Scientist: The target is a calcineurin-like phosphoesterase C-terminal domain-containing protein from Bacteroidales, possibly just one domain of it: YEHNIGAACGAWSAGHVNRCGAPNGYLVVEVKGDDVKWRYKATGCSPDYQFRLYKPGEFESQKDYVVANIWDWDRTYTVNWYEDGVLKGAMQAFDDEDQDYINMVKGKKTGYHTRHLFRAQPAKGTKSVKVVVKNRFGEVFTKEVKL

The starting design is a 69-residue minibinder: MIKLNIGGKEIELPKGDNIVYFIDMSYILEVFAYSKKEREEIFKELLESDKDDVEKLKRKYPKAEIIKL

Structure prediction before any mutation:
């Protein structure tokens, strides 16, 4: 069997995040006969820390958007968002440099784009946004941000 | 063998009931010498803790093998 593990890059960064915005961490792989299951484990974080959210204004190129970086994303994932408790649908994937990495290198853009970024534009006056990510193994991770 | 493609690096792992642990793609922890029940507990421990250096892992899991990648 061959298993492709997404953008969880093996490159260790001297700072707190890798070039794609994934936190420093490691891969935990469980093999049970022919079954393979894995999870990216961020150093110093809960094993449920699987994506980061940016509020409007925090992602400089996407100032009107909530942005998610889902560093172990692949095409089998679902990435849905809620606006004040109302399901709005799938977030839009886009290609850009991760903002946490840009901030770590003191605002210097380096050209390291990633494709595991997702955005949604909340309506004016929205009080909260919730993002629900379901991975290839059916595991669900949820984060909510107050606006 | 189980083939993994991690960030463009191809890695082969033996089949079986084991927990494999990668740190910056530097090594694998193989726990075959432990019982199946013990391996399940080691998996939970590794998932819930921070990564340890190689020397601490050797003390914590003396029956485990550490394979440098």

How does it sit?

Colleague: The structures and binding effects here all come from prediction, so treat them as plausible guesses rather than measurements. The binder's first strand pairs with target His3 and Ile5, while binder Asn18 makes a backbone hydrogen bond with target Val31. The binder's helix lies across target Tyr26, Val28 and Pro47, and its Asp50 forms a salt bridge with target Lys41. This design is our reference until a variant improves on it.

Scientist: Take I6W, D24L and E40R together. Binder Ile6 packs on target Ile5 and Leu27, Asp24 grazes target Trp12 and Gly25, and Glu40 has no steady contact. What is the net effect on binding?

Colleague: A predicted net loss, with no reliable pose. Tryptophan may be too bulky for that spot, but any of the substitutions could be responsible.

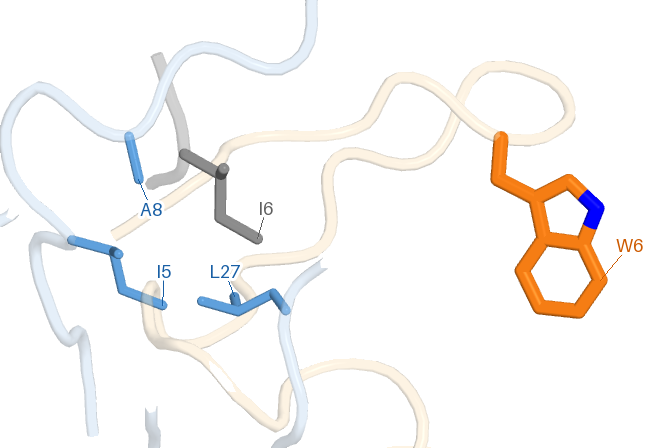
I6W laid onto the earlier pose near target Ile5, Ala8 and Leu27, with the old side chain gray, the new one orange and target residues blue. In every panel, a dashed line is a polar contact in that particular model; the discussion ignores those that don't recur across predictions.

Scientist: Binder Asn18 bonds to target Val31 through its backbone. Is the N18S variant worse than the reference?

Colleague: No, they're predicted to be comparable, so we keep asparagine. Serine could offer the same backbone bond, though its placement is too uncertain to say.

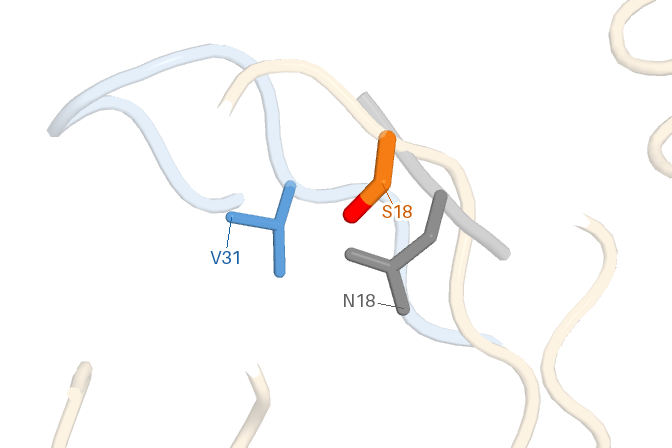
N18S beside target Val31.

Scientist: Binder Leu4 packs on target His3 and Val29, Gly16 brushes target Val31 to Gly33, and Phe22 brushes target Tyr26 and Leu27. Do L4K, G16W and F22W together weaken the interaction?

Colleague: Yes, they're predicted to, and no dependable pose emerges. Lysine may put a charge where a greasy contact is needed, but the tryptophans could also be at fault.

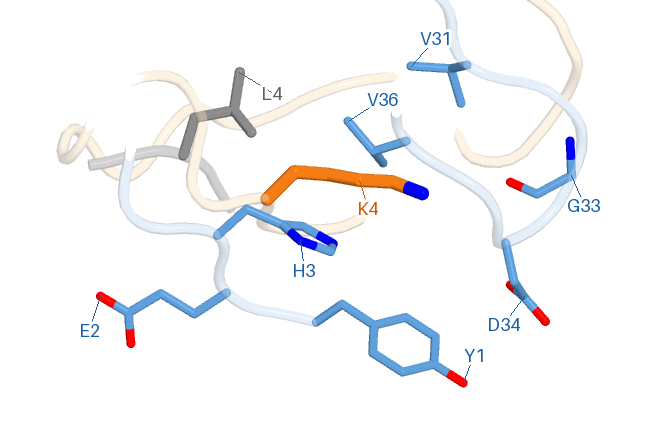
L4K laid onto the earlier pose near target His3, Val31 and Val36.

Scientist: Binder Asn5 pairs with the backbone of target His3 and Ile5 and packs on target Asn4. Binder Ile6 rests on target Ile5 and Leu27. What's the verdict on N5K with I6V?

Colleague: Favourable: predicted binding improves, and this becomes the reference. Lys5 keeps asparagine's contacts and adds a salt bridge with target Glu2, while Val6 packs on target Ile5 and Cys9. The charge pairing, the smaller side chain or both could be helping.

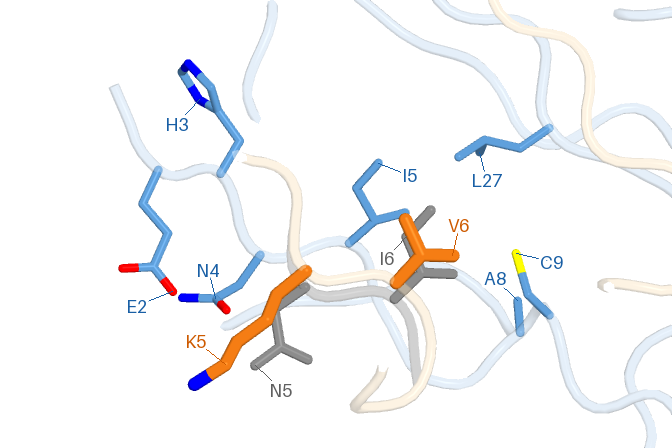
N5K and I6V near target Glu2, His3, Ile5 and Cys9.

Scientist: Binder Ile19 just reaches target Val29, and Tyr21 just reaches target Leu27 and Val28. What is the net effect of I19R with Y21A?

Colleague: A loss in predicted binding, and the pose is uncertain. Both remove hydrophobic surface beside a greasy target strand, which may explain it.

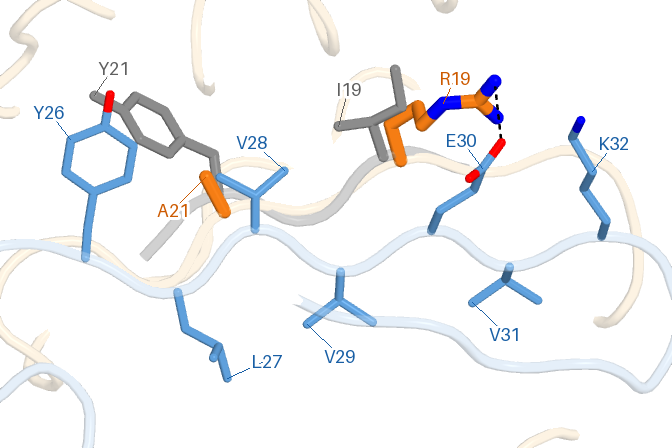
I19R and Y21A along target Tyr26 to Lys32.

Scientist: Binder Asp17 sits in a loop, lightly touching target Val31, Lys32 and Gly33. Is D17F worse than the reference?

Colleague: Yes, it's predicted to be worse, without a trustworthy pose. A small polar residue may suit this loop better than an aromatic ring.

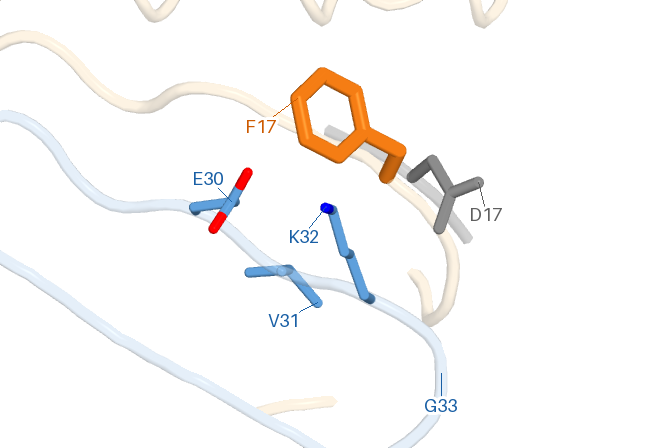
D17F near target Val31, Lys32 and Gly33.

Scientist: Binder Val6 packs on target Ile5 and Cys9. Does V6N weaken the interaction?

Colleague: Yes, according to the prediction, which can't place the binder reliably. Asparagine is similar in size but polar and less suited to strands, so the position probably prefers a hydrophobic residue.

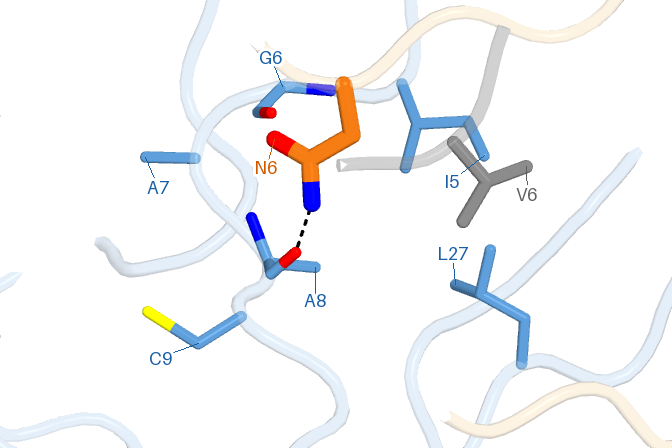
V6N near target Ile5, Cys9 and Leu27.

Scientist: Binder Val20 skims target Val28 and Val29. What's the verdict on V20R?

Colleague: Unfavourable, with weaker predicted binding and a doubtful pose. Valine favors strands, so it may matter more for the binder's shape than for direct contact.

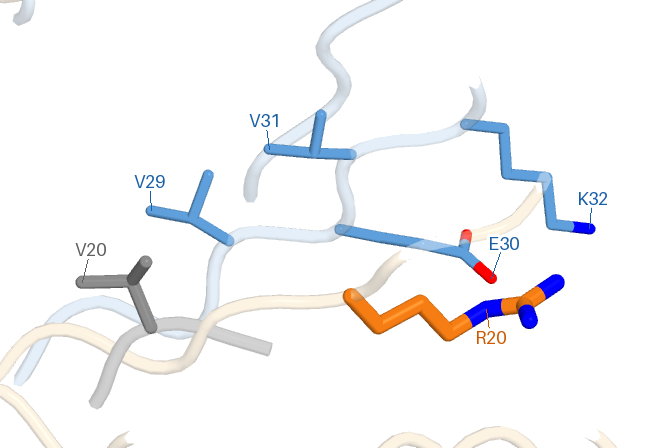
V20R laid onto the earlier pose near target Val29 to Lys32.

Scientist: Consider I19V, D24I and K51L. Binder Ile19 grazes target Val29, Asp24 has no steady partner, and Lys51 grazes target Tyr26. What is the net effect?

Colleague: A large predicted loss, with no convincing pose. Those faint contacts don't explain it, and the substitutions can't be separated.

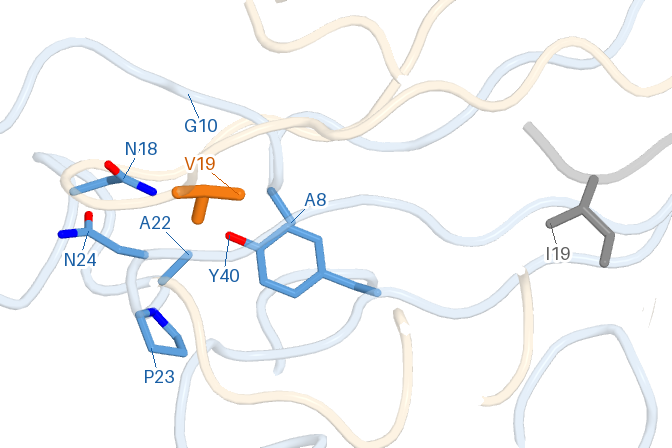
I19V laid onto the earlier pose, with target Asn18, Asn24 and Tyr40 among the residues drawn.

Scientist: Binder Ile42, in the helix, makes no steady target contact. Is I42L worse than the reference?

Colleague: No, it's predicted to be far better, and becomes the new reference. Leu42 has no steady contact either, so the cause looks indirect. Leucine suits helices better than isoleucine and may improve the binder's internal packing.

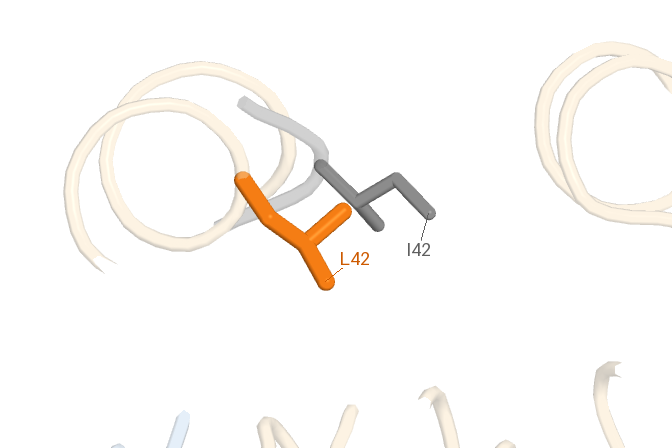
I42L, with no target residue close enough to draw.

Scientist: Binder Glu30, in a loop, also lacks a steady target contact. Does E30D weaken the interaction?

Colleague: Yes, the predicted weakening is large. Asp30 stays off the target, yet binder Tyr21 loses its packing on target Val29, and binder Ile23 on target Leu27. In this setting, the shorter side chain may disturb the nearby strand indirectly.

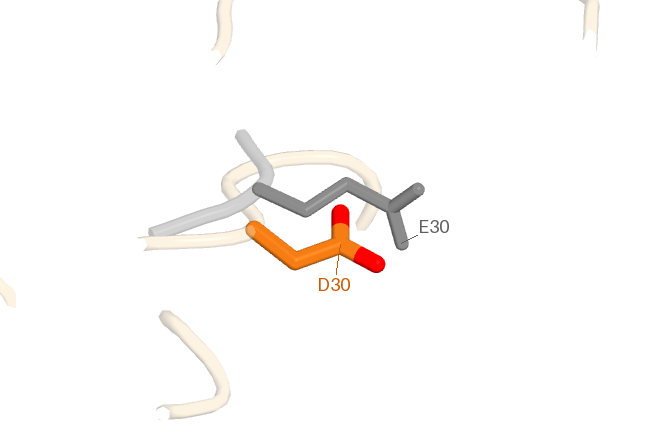
E30D, with no target residue within drawing range.

Scientist: Binder Ile28, in the same loop, has no steady contact either. What's the verdict on I28K with E30D?

Colleague: Unfavourable, with weaker predicted binding. Neither new residue engages the target, and binder Met1 loses its backbone bond to target Tyr1. The drop is smaller than with E30D alone, though the contacts don't show why.

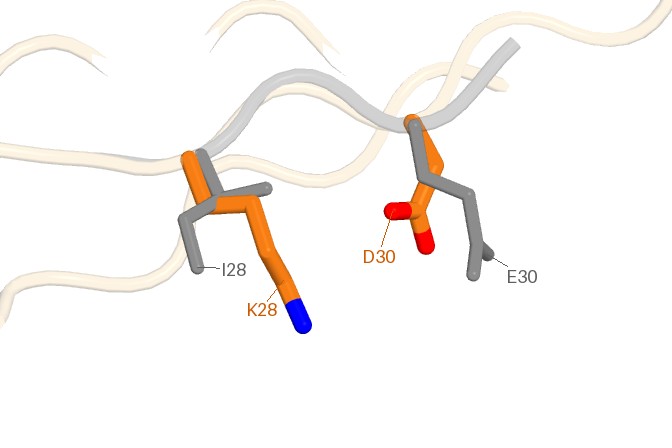
I28K and E30D, with no target residue near enough to show.

Scientist: Binder Tyr21 now pairs with the backbone of target Val29 and packs on target Val29 and Val31. Binder Arg39 lies against target Glu30 and Lys32, forming a salt bridge with the glutamate. What is the net effect of Y21L with R39K?

Colleague: A large predicted loss. Leu21 packs on target Val28 instead, and Lys39 holds no steady contact. The pose shifts: binder Val20 takes over the bond to target Val29, and binder Ile19 loses its bond to target Val31. The strand seems to slip out of register, though either substitution could cause that.

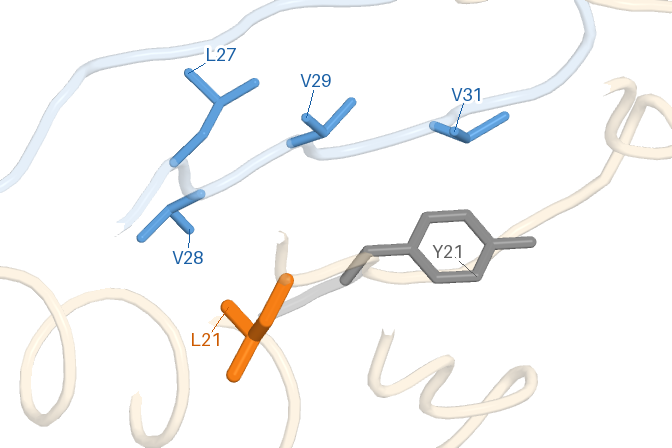
Y21L near target Leu27, Val28, Val29 and Val31.

Scientist: Then change only that tyrosine, which covers target Val29 and Val31. Is Y21M worse than the reference?

Colleague: Yes, far worse in the prediction. Met21 merely brushes target Leu27. Binder Asp17 gains a bond to target Gly33, but binder Met1 and Ile2 lose contacts. The broad, rigid ring probably seats the strand in a way flexible methionine can't.

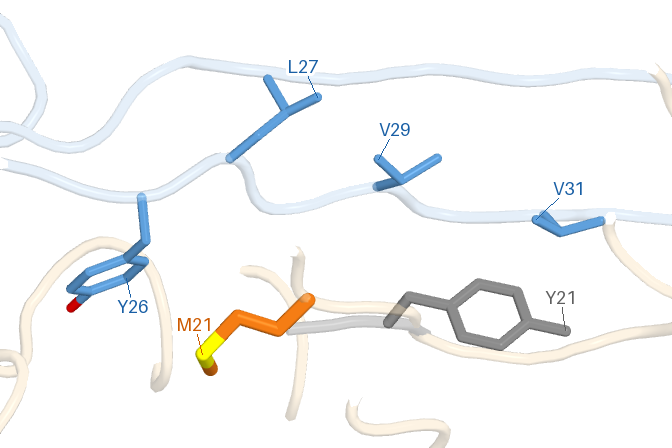
Y21M near target Leu27, Val29 and Val31.

Scientist: Binder Val20 grazes target Val28 and Val29, Asp24 grazes target Trp12 and Tyr26, and Glu40 grazes target Glu30. Do V20G, D24E and E40D together weaken the interaction?

Colleague: Yes, they're expected to. Glu24 packs on target Tyr26, Gly20 skims target Val29 and Glu30, and Asp40 has no steady contact. Glycine may loosen the strand, but its effect isn't isolated.

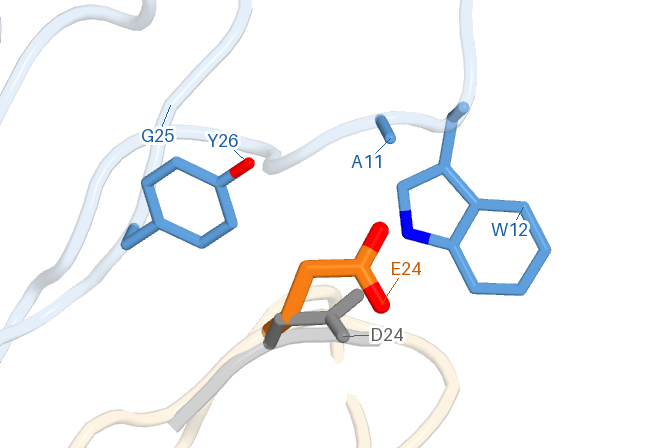
D24E near target Trp12, Gly25 and Tyr26.

Scientist: Binder Lys5 now only lightly touches target His3 to Ile5, and Asp24 is still close to target Trp12 and Tyr26. What's the verdict on K5L with D24E?

Colleague: Unfavourable: predicted binding falls. Yet Leu5 pairs with target His3 and Ile5 and packs on target Asn4, Glu24 packs on target Tyr26, and binder Ile23 reaches target Ile5. These added contacts leave the loss unexplained.

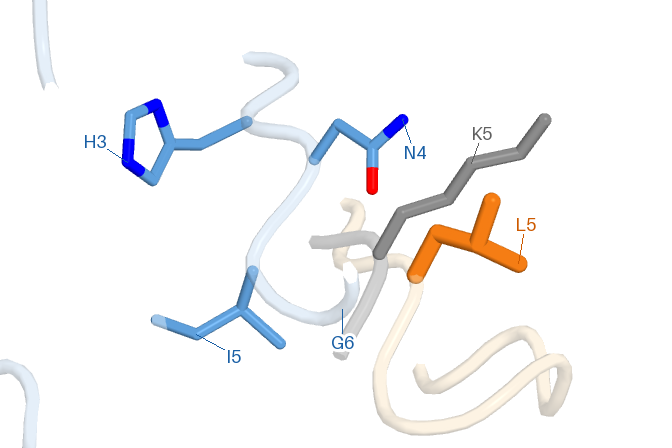
K5L beside target His3, Asn4 and Ile5.

Scientist: Back to binder Asn18 and its backbone bond with target Val31. What is the net effect of N18W?

Colleague: A large predicted loss. Trp18 keeps that bond and packs on the valine, but the pose shifts. Binder Ile19 and Tyr21 lose their backbone bonds, and binder Val20 pairs with target Val29 instead. Since serine was tolerated, bulk probably forces the strand out of register.

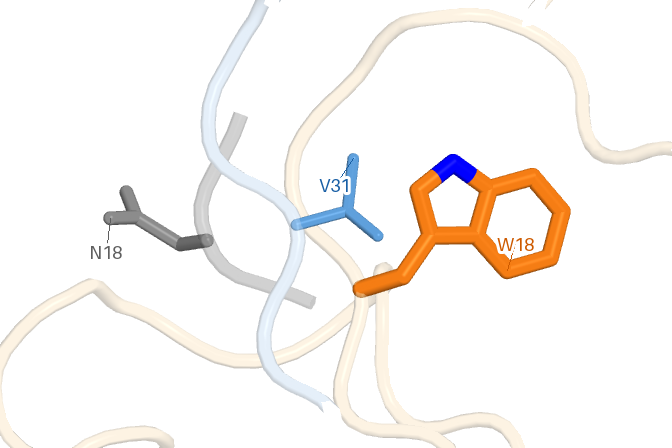
N18W beside target Val31, with the old binder laid onto the new pose.

Scientist: Binder Phe22 packs on target Tyr26, and binder Glu30 has no steady contact. Binder Leu46 packs on target Val28, and its backbone bonds to target Tyr26. Is the variant with F22Y, E30D and L46Q worse than the reference?

Colleague: No, it's predicted to be better, and becomes the reference. Tyr22 packs on target Tyr26 and Val28. Gln46 packs on target Tyr26 and Thr43 and hydrogen bonds to the threonine, while Asp30 stays clear. The pose shifts, bringing binder Leu4 onto target Val29 and Trp38 as binder Met1 and Lys3 lose their backbone pairing. E30D hurt alone, so the other substitutions may be compensating, but neither can take sole credit.

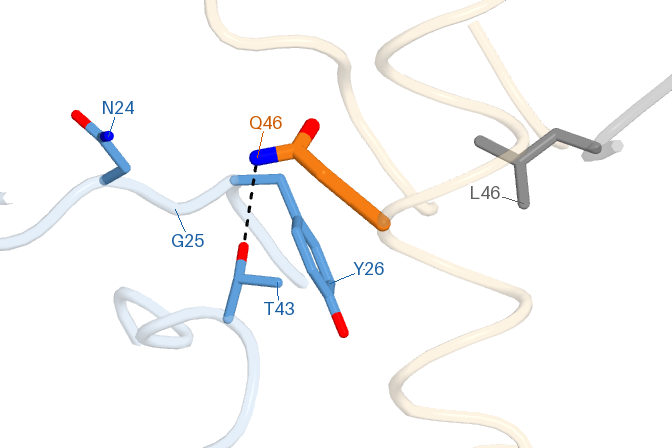
L46Q near target Tyr26 and Thr43, with the old binder laid onto the new pose.

Scientist: Which design is best overall?

Colleague: That one, carrying N5K, I6V, F22Y, E30D, I42L and L46Q. Its modelled interface is confident, and its predicted binding is far better than the start's: MIKLKVGGKEIELPKGDNIVYYIDMSYILDVFAYSKKEREELFKEQLESDKDDVEKLKRKYPKAEIIKL

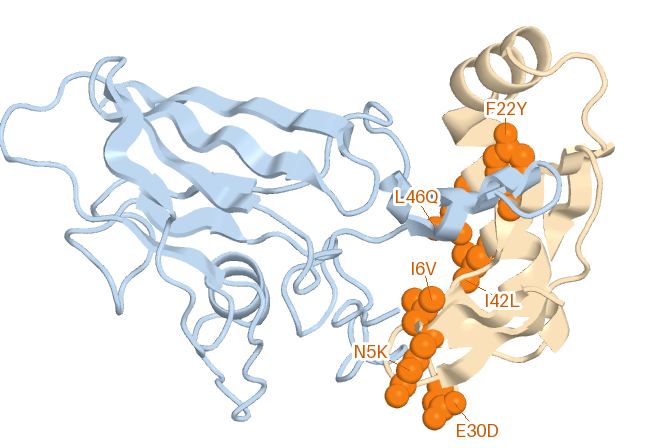
The final complex, with the target pale blue, the binder pale orange and side chains that differ from the start as orange spheres.

Scientist: So what does this target want from a binder?

Colleague: The predictions favor a strand held in register, with binder Ile19, Tyr21 and Ile23 pairing with target Val31, Val29 and Leu27. Those positions suit hydrophobic side chains, especially an aromatic ring at 21, backed by binder Ile2, Leu4 and Leu13.

Target Tyr26 is the other anchor, surrounded by binder Tyr22, Met25, Phe43, Gln46 and Leu47. Around it, polar partners fit: binder Gln46 for target Thr43, binder Asp50 and Asp53 for target Lys41, and binder Tyr61 for target Glu30.

The predictions also favor leucine at binder position 42, although it makes no steady contact. They argue against large aromatics at binder positions 17 and 18, asparagine at 6, arginine at 20, and any added contact that costs the strand its register.